Designing a minibinder against a bacterial Aha1-like protein

How does a small helical protein hold a surface where oily side chains lie among charged and polar ones? Burying hydrocarbon is favorable, but each polar group stripped of water needs a new partner. That is the problem posed by this site on a bacterial Activator of Hsp90 ATPase homologue 1/2-like C-terminal domain-containing protein.

The target sequence: MNDYSQSLVLAAPPTRAYAALTTAAGLRGWWTQGCDVDTHVGGSLQFRFGPHYMHMRIEALAPPAEVRWLCTAAHTDIDAFTRKDEWVGTRLAFRLTATGDGQTRLDFVHIGLVPEFECYDLCRNGWQHFLASLQQYVATGTGTPYRPAEPHPAVPIAA

The starting binder, 94 residues long: SPARAIFEILKELVKAYEEGDKKRAEELIAEAKEGLKNSNLSWLATVLVFEIIGAVQKGKSLKTVRDLLEEYEAVMIKEELEYYIKHGGKAMNQ

Computed backbone of the complex, before any changes:
Amino acid sequence: MNDYSQSLVLAAPPTRAYAALTTAAGLRGWWTQGCDVDTHVGGSLQFRFGPHYMHMRIEALAPPAEVRWLCTAAHTDIDAFTRKDEWVGTRLAFRLTATGDGQTRLDFVHIGLVPEFECYDLCRNGWQHFLASLQQYVATGTGTPYRPAEPHPAVPIAA
Amino acid sequence: SPARAIFEILKELVKAYEEGDKKRAEELIAEAKEGLKNSNLSWLATVLVFEIIGAVQKGKSLKTVRDLLEEYEAVMIKEELEYYIKHGGKAMNQ
């Protein structure tokens, strides 16, 4: 299987991990502050990373164990890419399993994200960062999400 | 570190762009993309690598390309400092 996947342990019970994936506060806490969410099956999710965006439709929710989203629109605003919407038609699948010690195993698959995509290295590095952000968020209440414009005298804002 | 190795490639790319050396610029773009494979660059740093490549390929102003390189350097330095603080003063070795 060539789809991007990662498994990791979250230092929280499945109900707290599930809430991080299914609430605006959670999604803003670990992934991006620029999100608008309607967290019901068939609901729309919109995520922004500056000029880049993806829109999702929720295909499945099985609390506290499963979240699956279909990407319905995307734009990676990078001139180096000939295709800017490669996420469209891919799916994000989060499966949460209690480990028996108050923690959760997350099994994450980005279904359809394969090494042949122009965006693969960008997206792989993104998932490495943001899944670590999720791990930190559920453990401590604070992640490292994308923030719009982060001014610093010696560090210009991306895009 | 991988971020610093890629930074050196990007500096040479901007220099080749300034000089109008299109063949050298194409070689350096390929080197930067190869450097991204198996790297652990942050998402933000990786975006900036591709933004610089795209700006060069589209013929954007030299100021635009230089500004993007400065952004990459700033992100790299910030992330190295954050790593140093989190790991008890130990520098990134990747």

Every structure and outcome here is a computed prediction, with no affinity measurement behind it. Each trial mutates the template, meaning the best binder so far, and is judged against it.

Trial 1 changes glycine 54 to serine in binder helix 3, where the glycine grazes target Asp79 and Ala80. Is the variant likely to gain or lose affinity?

Result: Likely to lose a great deal. The serine presses against target Ala80 and the binder shifts, suggesting that even a small side chain crowds this spot.

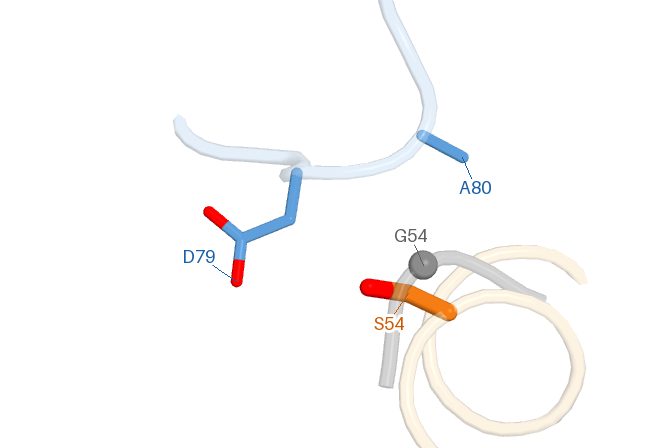
Glycine 54 to serine, with the old residue gray, the new one orange, and target Asp79 and Ala80 blue. Throughout, dashed lines are the polar contacts of just the one model drawn; a bond that most other predictions lack is treated as absent in the text.

Trial 2 changes phenylalanine 50 to methionine in helix 3. The ring rests on target Ile78 and Phe81. Could this cost the binder some grip?

Result: Yes, the predicted grip loosens sharply. Methionine reaches both partners, and binder Glu71 gains contact with target His152, but a flexible chain probably fills this hydrophobic patch less well than a rigid ring.

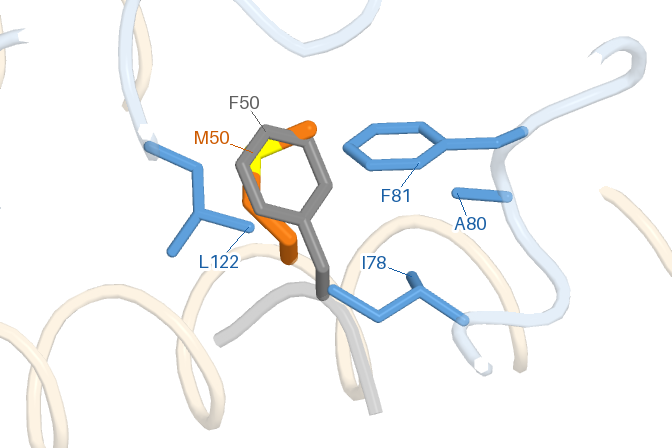
Phenylalanine 50 to methionine, among target Ile78, Ala80, Phe81 and Leu122.

Trial 3 changes glutamate 71 to tryptophan in helix 4, where the glutamate lies against target Pro156. True or false: the variant binds less well than the template?

Result: False; it is predicted to bind better, and becomes the template. The binder repositions, with the indole against target His152. A broad ring plausibly suits this stretch of histidine and prolines better than a carboxylate.

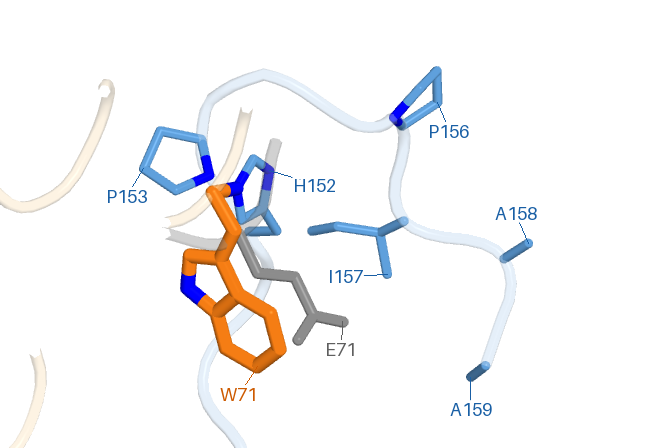
Glutamate 71 to tryptophan, near target His152, Pro153 and Pro156.

Trial 4 changes glutamine 57 to arginine in helix 3. The glutamine brushes target Asp79 and Ala80. Should we expect affinity to rise or fall?

Result: It is expected to fall. Arginine only skims target Ala80 and forms no salt bridge with Asp79, so its charge apparently goes unrewarded.

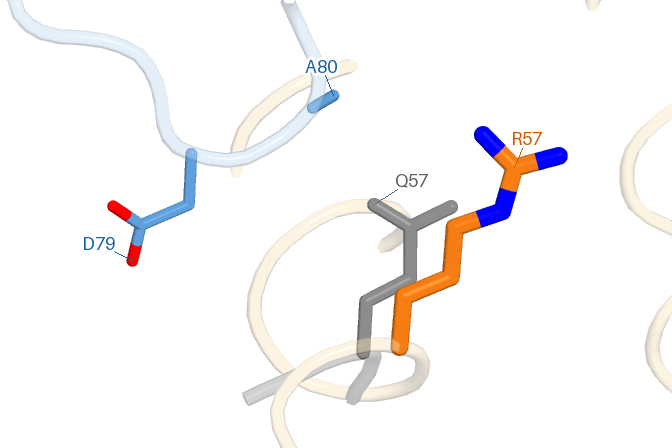
Glutamine 57 to arginine, beside target Asp79 and Ala80.

Trial 5 changes leucine 41 to histidine and tyrosine 72 to threonine. The leucine, in a loop, makes a backbone hydrogen bond to target Asn125; the tyrosine, in helix 4, has no lasting target contact. Could the pair weaken the hold?

Result: Yes, the modelled hold is far weaker. The hydrogen bond survives, the threonine stays off the target, and binder Trp43 gains contact with target His52. These contacts do not explain the loss.

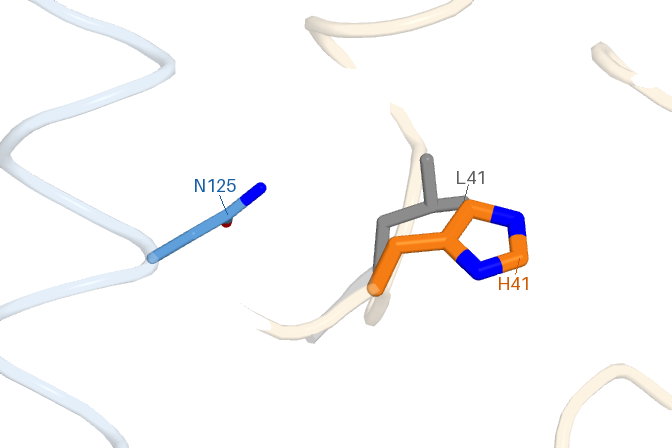
Leucine 41 to histidine, beside target Asn125.

Trial 6 changes lysine 33 to glutamate and glutamine 57 to alanine. The lysine, in helix 2, just reaches target Asp121, while the glutamine skims target Asp79 and Ala80. True or false: binding falls below the template's?

Result: True, predicted binding falls far below. Neither new residue keeps a steady contact. Binder Ile53 loses target Ala80, although binder Trp43 and Trp71 gain target His52 and Pro153, respectively. Lost packing or an acid near an acid may contribute, but neither mutation is tested alone.

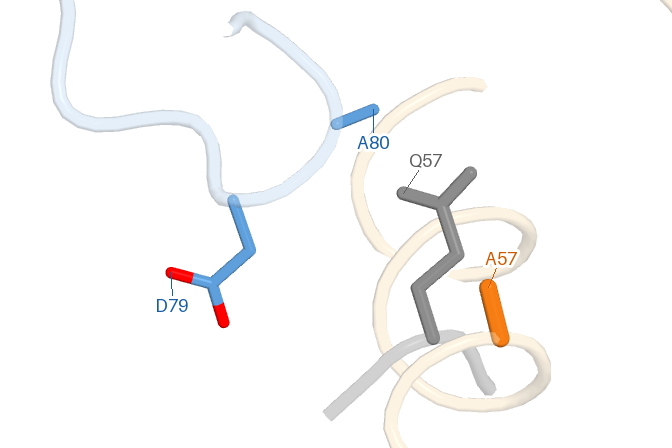
Glutamine 57 to alanine, beside target Asp79 and Ala80.

Trial 7 changes glycine 54 to asparagine and glutamine 57 to asparagine. Both original residues lightly touch target Asp79 and Ala80. Is a gain or a loss of affinity more likely?

Result: A large loss is predicted, and the binder cannot be placed reliably. Crowding at position 54 would fit the serine result, though the second mutation may also matter.

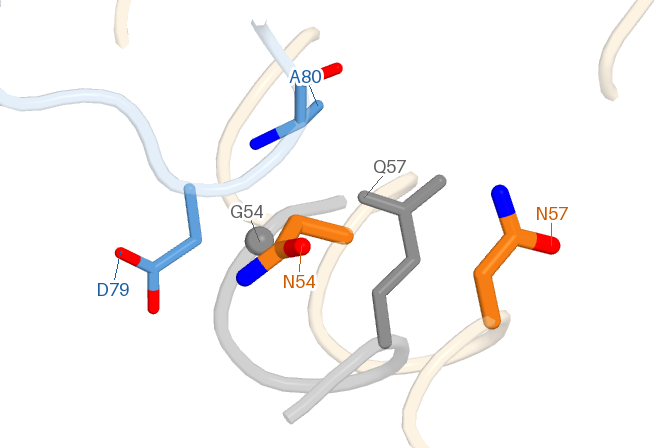
Glycine 54 and glutamine 57 each to asparagine, with target Asp79 and Ala80.

Trial 8 changes glycine 54 to glutamate, at that same light contact with target Asp79 and Ala80. Could this loosen the grip?

Result: Yes, the computed grip is much looser, with no trustworthy bound arrangement. Charge repulsion is possible, but lack of room would account for every replacement of this glycine.

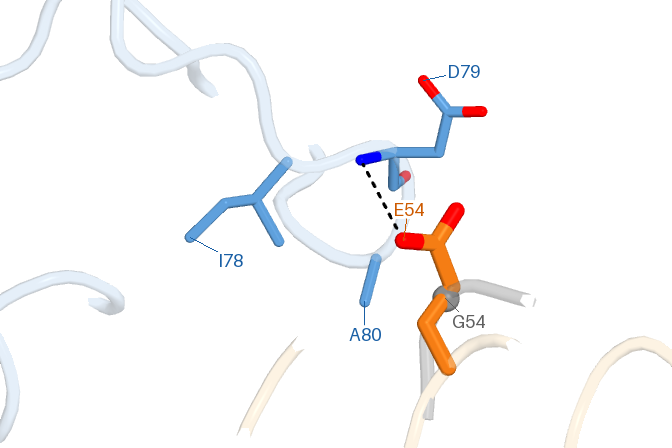
Glycine 54 to glutamate, with target Ile78, Asp79 and Ala80.

Trial 9 changes glutamate 70 to tyrosine in helix 4, where the glutamate grazes target His152. True or false: the binder no longer matches the template?

Result: False; it is predicted to bind about as well, and the template stays. The tyrosine finds no steady partner, which may be why its ring adds nothing.

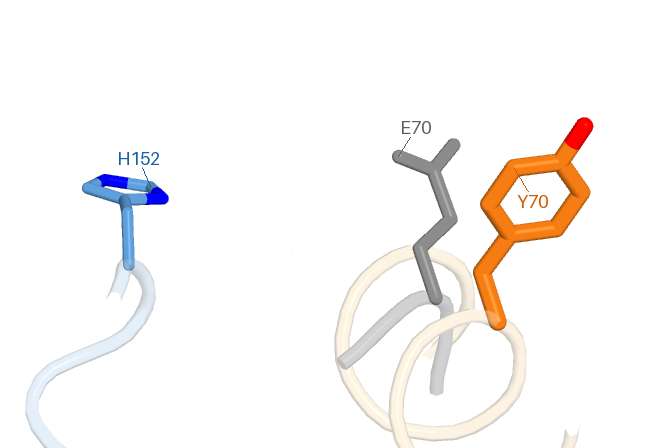
Glutamate 70 to tyrosine, near target His152.

Trial 10 changes lysine 58 to threonine in helix 3. The lysine leans on target Asp79. Is affinity likely to go up or down?

Result: Likely neither; predicted affinity holds, and the template keeps its lysine. Threonine meets the same aspartate, suggesting that this contact does not need a positive charge.

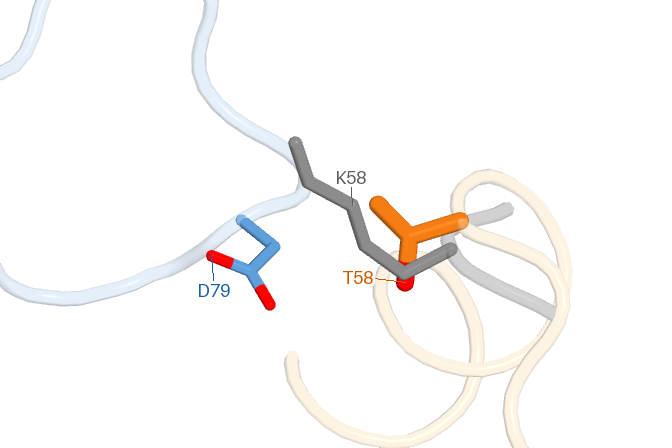
Lysine 58 to threonine, beside target Asp79.

Trial 11 changes serine 42 to tyrosine in a loop and alanine 74 to glutamine in helix 4. The originals faintly contact target Asn125 and Pro153, respectively. Could these mutations cost some grip?

Result: No, the modelled grip stays much as before, and neither is kept. The tyrosine settles on target His129 and the glutamine brushes target His152, while binder Trp43 loses target Phe49. Gains and losses may cancel.

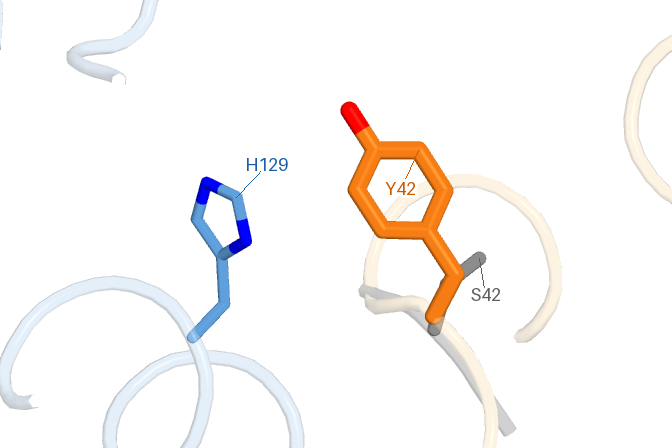
Serine 42 to tyrosine, beside target His129.

Trial 12 changes lysine 37 to arginine in helix 2. The lysine makes glancing contact with target Asp121 and Arg124. True or false: this variant binds less well than the template?

Result: False; predicted binding improves, and this becomes the template. Arginine lies against target Asp121 in a salt bridge, hydrogen bonds to the backbone of target Pro115, and bonds through its own backbone to target Arg124. Its broad guanidinium group probably joins partners that lysine's single amine cannot.

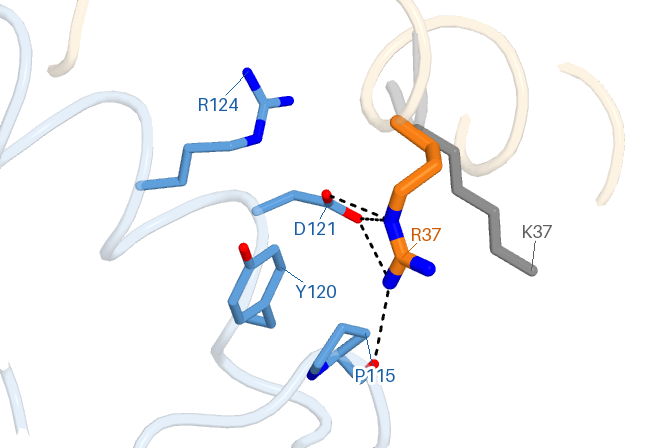
Lysine 37 to arginine, among target Pro115, Tyr120, Asp121 and Arg124.

Trial 13 changes arginine 37 to aspartate and glutamate 51 to tyrosine. The arginine holds the network just described; the glutamate, in helix 3, brushes target Asp77 and Ile78. Is the variant likely to gain or lose affinity?

Result: Likely to lose it. The tyrosine lies against target His52 and Ile78, hydrogen bonding to the histidine, but the aspartate trades the network for a like charge near target Asp121. Binder Ser39 also loses its backbone bond to target Arg124, and binder Phe50 leaves target Leu122. The charge reversal plausibly outweighs any benefit from the ring, though the two are not separated.

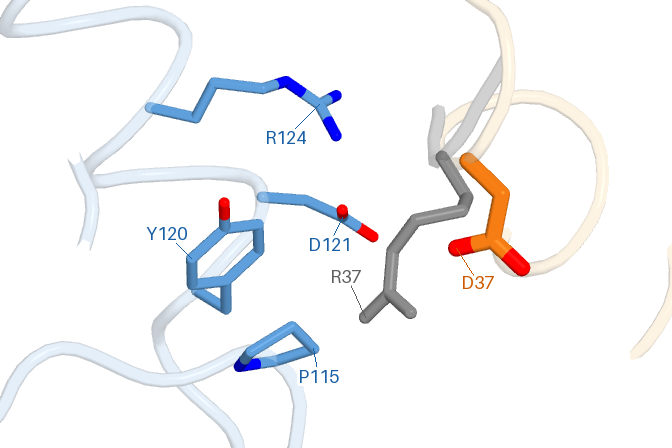
Arginine 37 to aspartate, among target Pro115, Tyr120, Asp121 and Arg124.

Trial 14 changes lysine 60 to glutamate in a loop, where the lysine just reaches target Asp79. Could the hold suffer?

Result: Yes, the predicted hold weakens. The glutamate has no lasting target contact; reversing the charge near an aspartate may be unfavorable even at a distance.

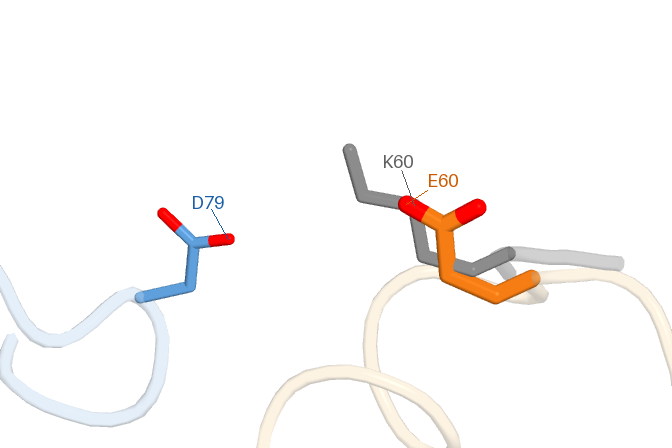
Lysine 60 to glutamate, near target Asp79.

Trial 15 changes leucine 36 to valine and valine 47 to tyrosine. The leucine, in helix 2, rests on target Asp121 and makes a backbone hydrogen bond to target Arg124. Valine 47, in helix 3, grazes target Leu122 in the template. True or false: the pair weakens binding?

Result: False; computed binding improves, and both are kept. Binder Val36 preserves the leucine's contacts, while Tyr47 spans target Ile78 and Pro153. Binder Phe50 gives up target Ile78, and binder Arg37 comes near the like charge of target Arg124. Bridging two target loops may outweigh those costs, but the credit belongs to the pair.

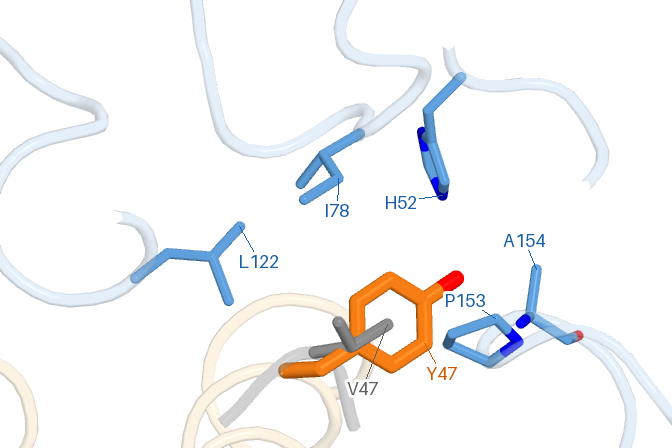
Valine 47 to tyrosine, among target His52, Ile78, Leu122, Pro153 and Ala154.

This last variant is the best overall, predicted to bind far better than the start, with a confidently modelled interface. It carries Val36, Arg37, Tyr47 and Trp71.

Its sequence: SPARAIFEILKELVKAYEEGDKKRAEELIAEAKEGVRNSNLSWLATYLVFEIIGAVQKGKSLKTVRDLLEWYEAVMIKEELEYYIKHGGKAMNQ

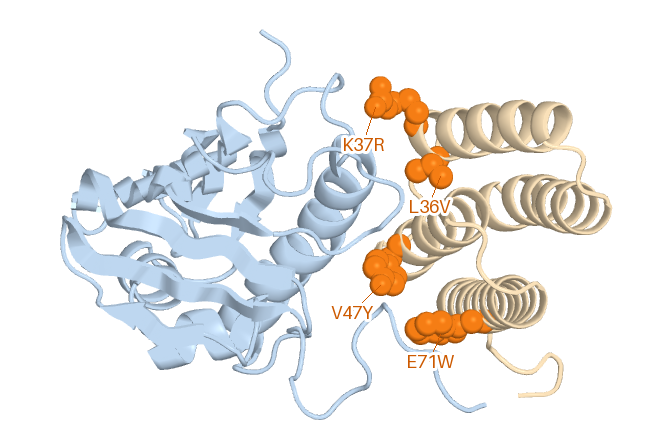
The final complex, with the target pale blue, the binder pale orange, and side chains that differ from the start as orange spheres.

What, then, does this target want? The predictions favor an aromatic face on binder helix 3. Trp43, never mutated here, sits among target Phe49, Leu122, Asn125, Gly126, Phe130 and Tyr146. Binder Tyr47 links target Ile78 and Pro153, and binder Phe50 covers target Ala80, Phe81 and Leu122. From helix 4, Trp71 adds a large ring against target Pro153 and Pro156.

Around these rings, they favor arginine at binder position 37 to pair with target Asp121, backbone hydrogen bonds from positions 36, 37 and 39 to target Arg124, and hydrogen bonds from binder Leu41 and Thr46 to target Asn125. Binder Ile53 covers target Ala80, and either lysine or threonine serves at position 58 against target Asp79. They disfavor anything larger than glycine at binder position 54, methionine at 50, arginine at 57, and new acids near target Asp79 or, less certainly, Asp121.